Scientist: The target is a flavodoxin domain-containing protein from Eubacteriales, possibly just one domain of it. Our binder is an antibody Fv, numbered sequentially along each chain.

Target: MKSIIIYESTHHENTKKLVDALAKKHNMKTVSIENAESVDLSEYDIMGLAAGIAFGKFYKRMEEFAAKIPSGKQVFLLYTCGNPSGGYVKSITKMLESNGVKVMGSYGCRGYDTYGPFKLVGGIAKGHPTKEEIDGAVTFYDKISGGE

Starting design: VH: EVQLQESGPSLVKPSQTLSLTCSVTGDTDSKLRSSWIRKFPGNKLEYMGYINFLGLTYYHPSLKSRISITRDTSKNQYYLQLNSVTTEDTATYYCARDNPEYWGQGTSVTVSS VL: DIVLTQSPATLSVTPGDSVSLSCRASQSISENLHWYQQKSHESPRLLIKYASELVSGIPSRFSGSGSGTDFTLSINSVETEDFGMYFCQQLYSEPYTFGGGTKLEIK

Where does it sit?

Colleague: Across two helical stretches and their adjoining loops. The heavy chain meets target E63, E64 and A67, along with K94, M95 and N99. The light chain covers target E97 and the region around S71, G72, G100 and K102. All structures and binding effects here are predicted, not measured.

Scientist: What does L to D at heavy position 32, in CDR-H1, do to predicted binding?

Colleague: Predicted binding becomes far weaker. Heavy L32 rests against target K94, whereas the mutant has no reliable pose. Aspartate might seem a natural partner for lysine, but this spot probably favors nonpolar contact with the lysine's hydrocarbon stem.

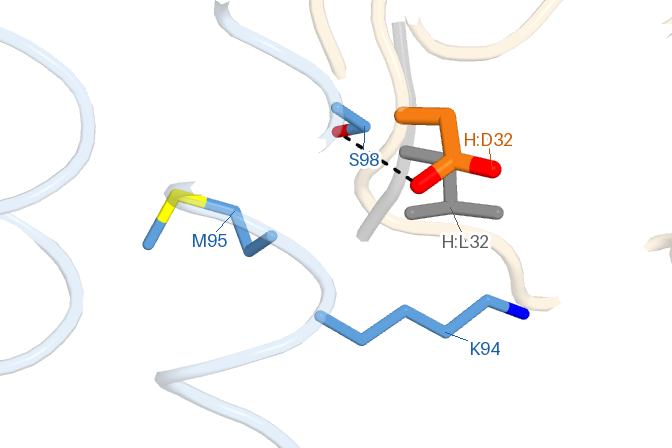
Heavy L to D at position 32, with the old side chain gray, the new one orange and target K94, M95 and S98 blue. These views use one predicted model apiece and draw its polar contacts as dashes; a bond that most other predictions lack is treated as absent in the text.

Scientist: With Y to G at heavy position 58, in CDR-H2, how would it fare against the parent, our best design so far?

Colleague: Likely better, so this mutant becomes the parent. Neither residue keeps contact with the target. Heavy R33 settles against target S98 and loses its hydrogen bond to the target N99 backbone, which doesn't clearly explain the gain.

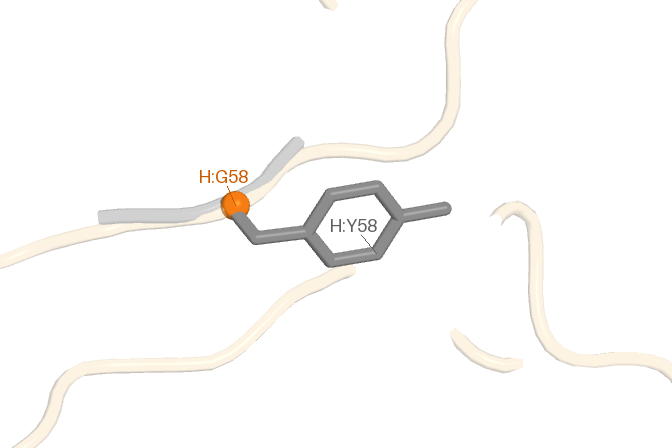
Heavy Y to G at position 58, with no target residue close enough to show.

Scientist: Is the mutant with L to F at light position 91, in CDR-L3, predicted to bind weaker or stronger?

Colleague: Weaker, most likely. The leucine lies against target G100; the phenylalanine instead hydrogen-bonds to target S71 through its own backbone. Light N32 loses its bond to G100, and light Y50 its packing against target E97 and G100. The larger ring may fit this space poorly.

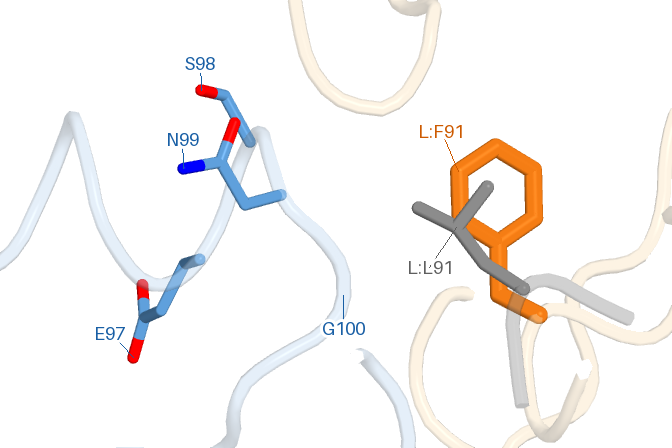
Light L to F at position 91, near target E97, S98, N99 and G100.

Scientist: What is the consequence of Y to T at light position 92, next door?

Colleague: Predicted binding is about unchanged, so the parent stays. The tyrosine leans on target G72 and makes backbone hydrogen bonds with S71 and G72; threonine hardly reaches them. Other light-chain contacts go too, but new bonds may compensate, including light L91 to target S71 and heavy N52 to target A67.

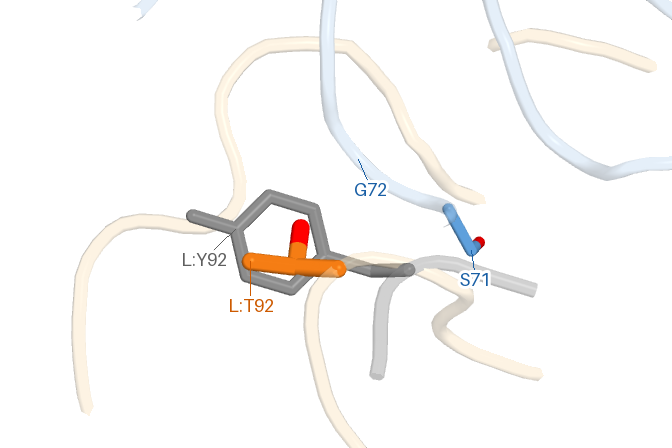
Light Y to T at position 92, beside target S71 and G72.

Scientist: How would Y to N at light position 92 compare with the parent?

Colleague: Likely worse. Asparagine also only grazes target S71 and G72, and light N32 and Y50 lose their hold on target G100. No new contacts appear, which may leave those losses uncompensated.

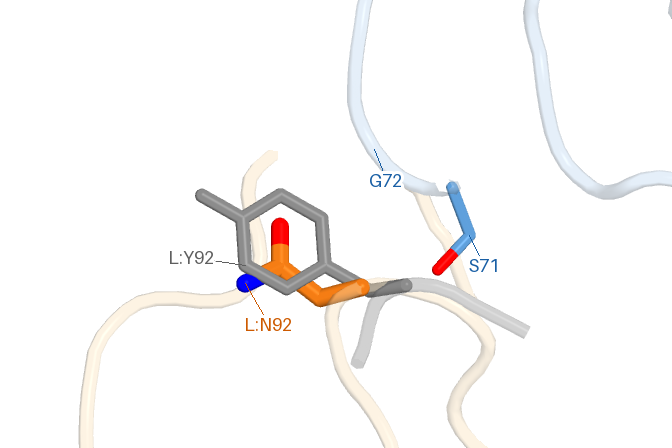
Light Y to N at position 92, beside target S71 and G72.

Scientist: Is computed binding weaker or stronger with L to Y at heavy position 54, in CDR-H2?

Colleague: Much weaker, by prediction. The leucine nestles against target E64 and A67, while the mutant yields no dependable pose. A longer, rigid ring may be too much for that spot against the helix.

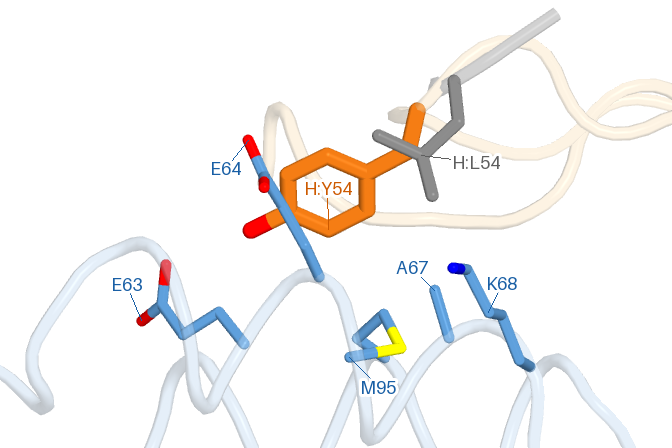
Heavy L to Y at position 54, near target E63, E64, A67, K68 and M95.

Scientist: What effect does Y to S at light position 92 have?

Colleague: Modelled binding weakens. Serine gives up the tyrosine's grip on target S71 and G72, and light N32 loses its bond to target G100. Heavy R33 and N52 gain bonds to the target backbone, so the contacts don't neatly explain why serine fares worse than threonine.

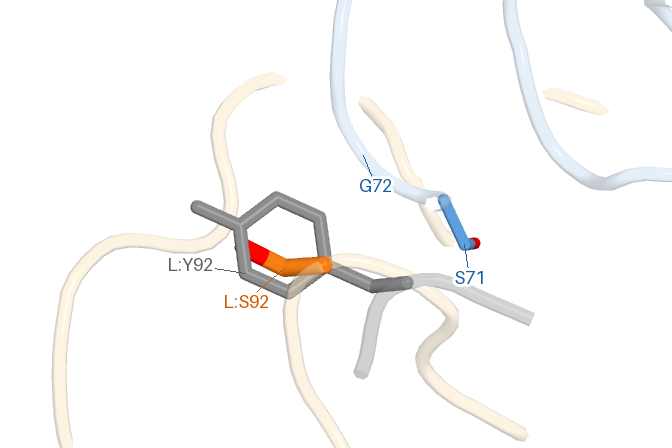
Light Y to S at position 92, beside target S71 and G72.

Scientist: How would the binder fare with Y to G at light position 50, in CDR-L2?

Colleague: Likely far worse. The tyrosine spreads over target E97, G100 and K102 and hydrogen-bonds to the backbones of E97 and V101. Glycine keeps none of that, and heavy R33 also slips off target S98. A broad ring with a polar tip seems well suited to this exposed backbone.

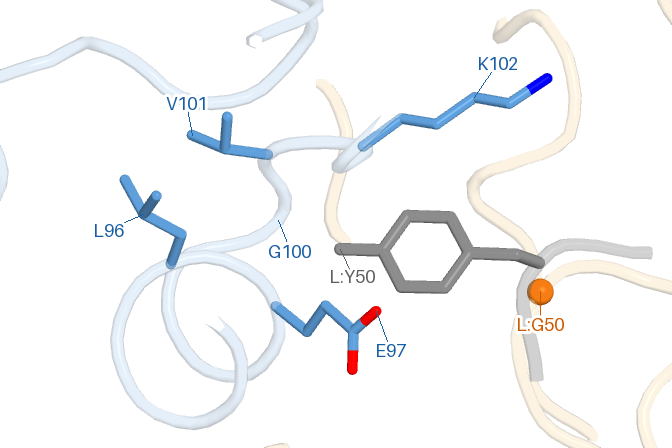
Light Y to G at position 50, near target L96, E97, G100, V101 and K102.

Scientist: Is R to Q at heavy position 33, in CDR-H1, expected to weaken or strengthen binding?

Colleague: Probably neither, and the parent stays. Arginine touches and hydrogen-bonds with target S98 and N99, while glutamine scarcely meets them. Those contacts apparently add little net benefit, perhaps because water serves these polar groups about as well.

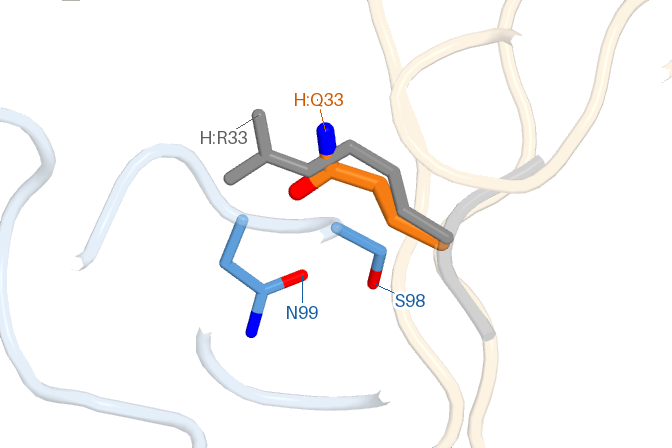
Heavy R to Q at position 33, beside target S98 and N99.

Scientist: What does Y to H at light position 92 do?

Colleague: Predicted binding stays about level, so we keep the tyrosine. Histidine retains the backbone bond to target S71 but loses the G72 contacts, and light N32 lets go of target G100. Tyrosine thus appears replaceable here, though only by certain residues.

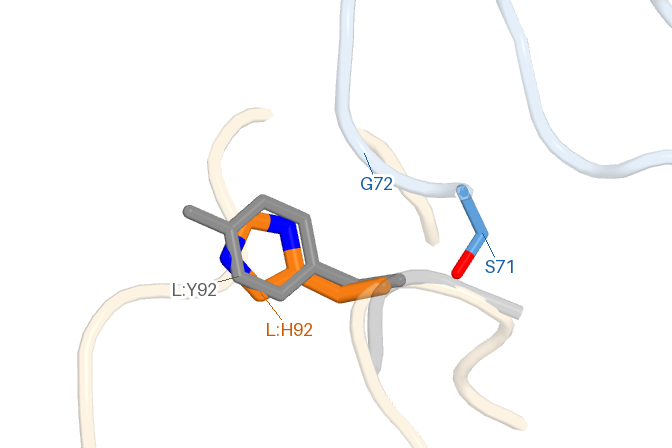
Light Y to H at position 92, beside target S71 and G72.

Scientist: How would D to T at heavy position 98, in CDR-H3, compare?

Colleague: Likely far worse. Aspartate only brushes target K94 and S98, and threonine actually gains contact with S98. But light Y50 loses its packing and hydrogen bond with target E97, and light N32 its bond to target G100. The aspartate may support the surrounding loops, or complement the charge of K94.

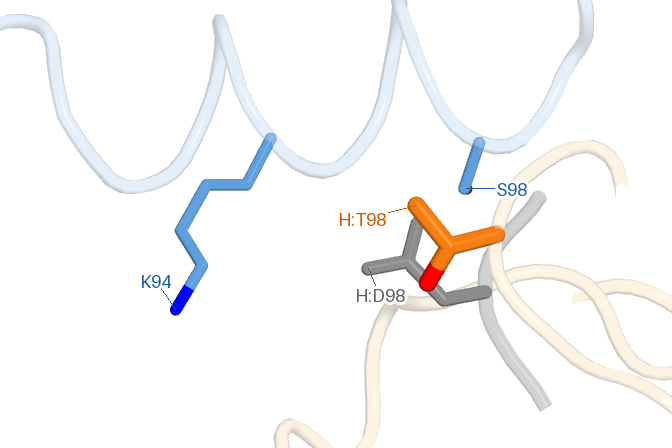
Heavy D to T at position 98, near target K94 and S98.

Scientist: Is modelled binding weaker or stronger with R to H at heavy position 33?

Colleague: Far weaker, most likely. No trustworthy pose emerges to replace arginine's contacts with target S98 and N99. Since glutamine is tolerated, lost charge is an unlikely cause; a stiff ring may fit badly where flexible chains can adjust.

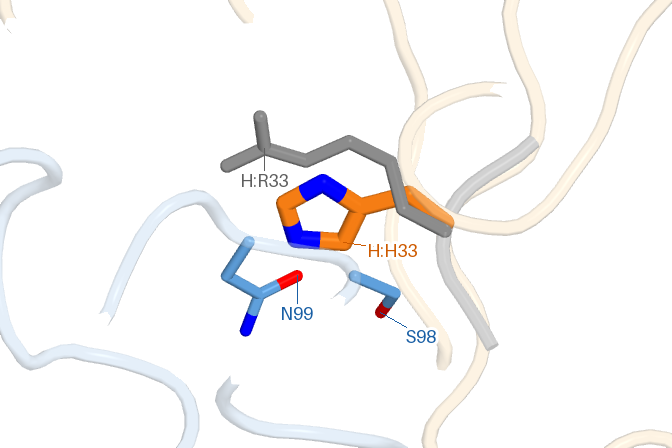
Heavy R to H at position 33, overlaid on the parent's pose beside target S98 and N99.

Scientist: What follows from S to R at light position 30, in CDR-L1?

Colleague: Predicted binding becomes stronger, and this is the new parent, retaining heavy G58. Serine has no lasting target contact. Arginine reaches out to hydrogen-bond with the target G72 backbone and lie against Q74. That extension of the interface plausibly outweighs heavy R33 losing its packing against target S98.

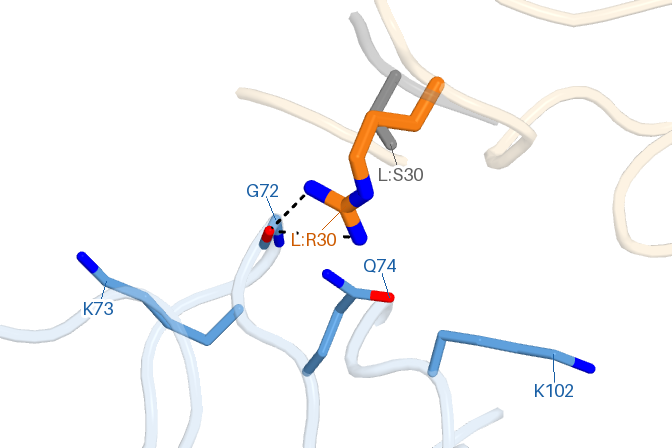
Light S to R at position 30, near target G72, K73, Q74 and K102.

Scientist: How would this parent fare with L to F at light position 91?

Colleague: Likely worse, as before. This time phenylalanine keeps the leucine's contact with target G100, so the contacts don't explain the drop. The ring's bulk or shape remains a plausible cause.

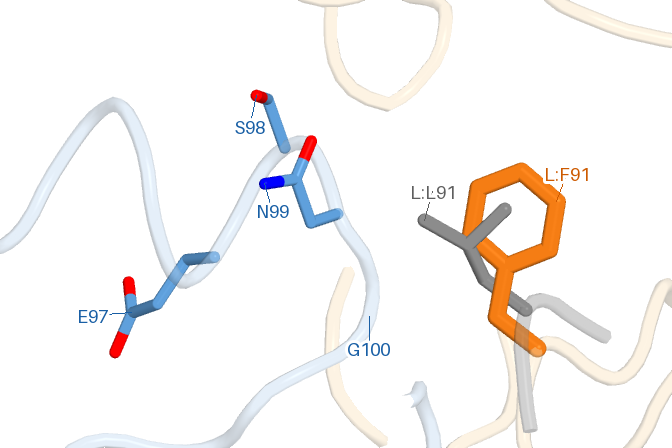
Light L to F at position 91, near target E97, S98, N99 and G100.

Scientist: Is the mutant with Y to N at light position 92 predicted to bind weaker or stronger than this parent?

Colleague: Weaker again, most likely. Asparagine largely loses the tyrosine's contacts with target S71 and G72. Light L91 takes over the backbone bonding there, but it and light N32 both leave target G100. Shifting those bonds to a neighbor is apparently not enough.

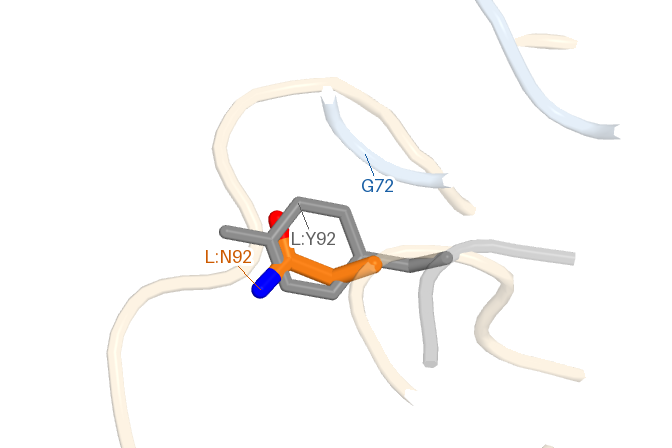
Light Y to N at position 92, beside target G72.

Scientist: What does R to Q at heavy position 33 do now?

Colleague: Modelled binding hardly changes, so arginine stays. Its packing and hydrogen bond with target N99 give way to glutamine's with target S98, and heavy N52 gains a bond to the target A67 backbone. The exchange looks roughly even.

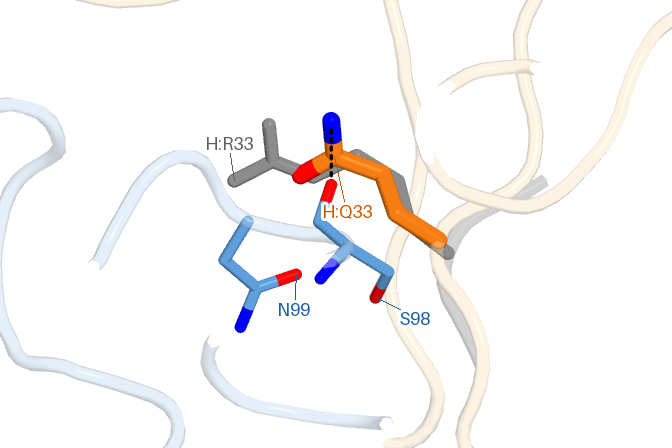
Heavy R to Q at position 33, beside target S98 and N99.

Scientist: How would it fare with P to L at heavy position 100, in CDR-H3?

Colleague: Likely worse. Neither residue steadily touches the target, yet contacts shift. Heavy L32 replaces heavy K31 against target M95, heavy N99 meets target S98, and light Y92 loses its bond to target S71. Proline's rigidity may help shape this short loop.

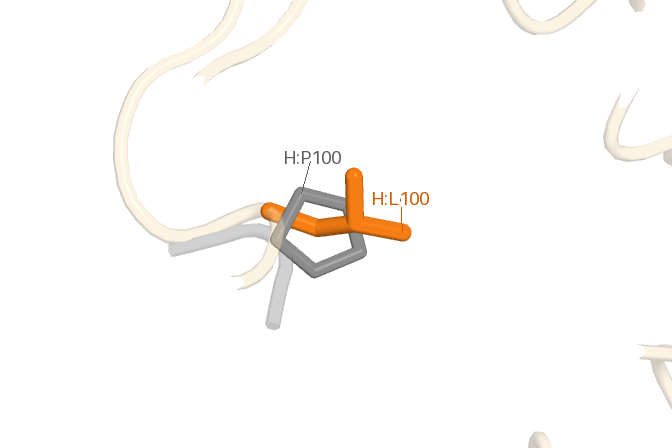
Heavy P to L at position 100, with no target residue close enough to show.

Scientist: Which design is best overall?

Colleague: The one carrying Y to G at heavy position 58 and S to R at light position 30. It is predicted to bind far better than the start, with a confidently modelled interface.

Final design: VH: EVQLQESGPSLVKPSQTLSLTCSVTGDTDSKLRSSWIRKFPGNKLEYMGYINFLGLTGYHPSLKSRISITRDTSKNQYYLQLNSVTTEDTATYYCARDNPEYWGQGTSVTVSS VL: DIVLTQSPATLSVTPGDSVSLSCRASQSIRENLHWYQQKSHESPRLLIKYASELVSGIPSRFSGSGSGTDFTLSINSVETEDFGMYFCQQLYSEPYTFGGGTKLEIK

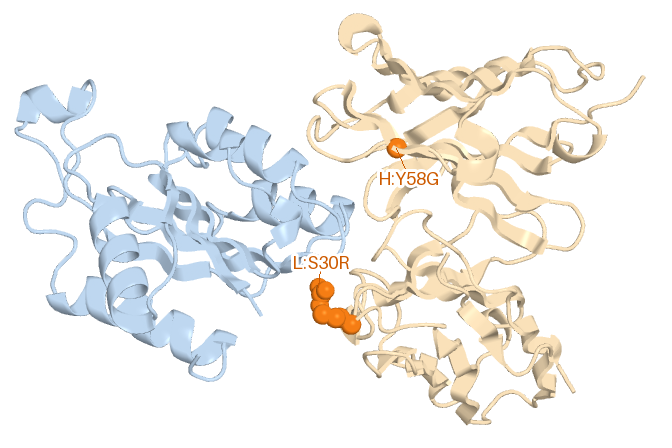
The final complex, with the target pale blue, the binder pale orange and the replaced positions as orange spheres.

Scientist: So what does this target want from a binder?

Colleague: The predictions favor leucines at heavy 32, heavy 54 and light 91, against target K94, E64 and G100 respectively. They favor tyrosine at light 50, across target E97, G100 and K102, and a long hydrogen-bond donor, arginine, at light 30, reaching target G72 and Q74. Heavy G58, D98 and P100 are preferred despite little direct contact.

The model also has salt bridges from heavy K31 to target E63 and light E53 to target K102, with heavy F53 against the helices and light Y96 at target S71, though no replacement tests these.

Heavy 33 accepts flexible arginine or glutamine, and light 92 accepts tyrosine, threonine or histidine. The predictions argue against aspartate at heavy 32, rings at heavy 33, heavy 54 or light 91, asparagine or serine at light 92, and stripping the side chain from light 50.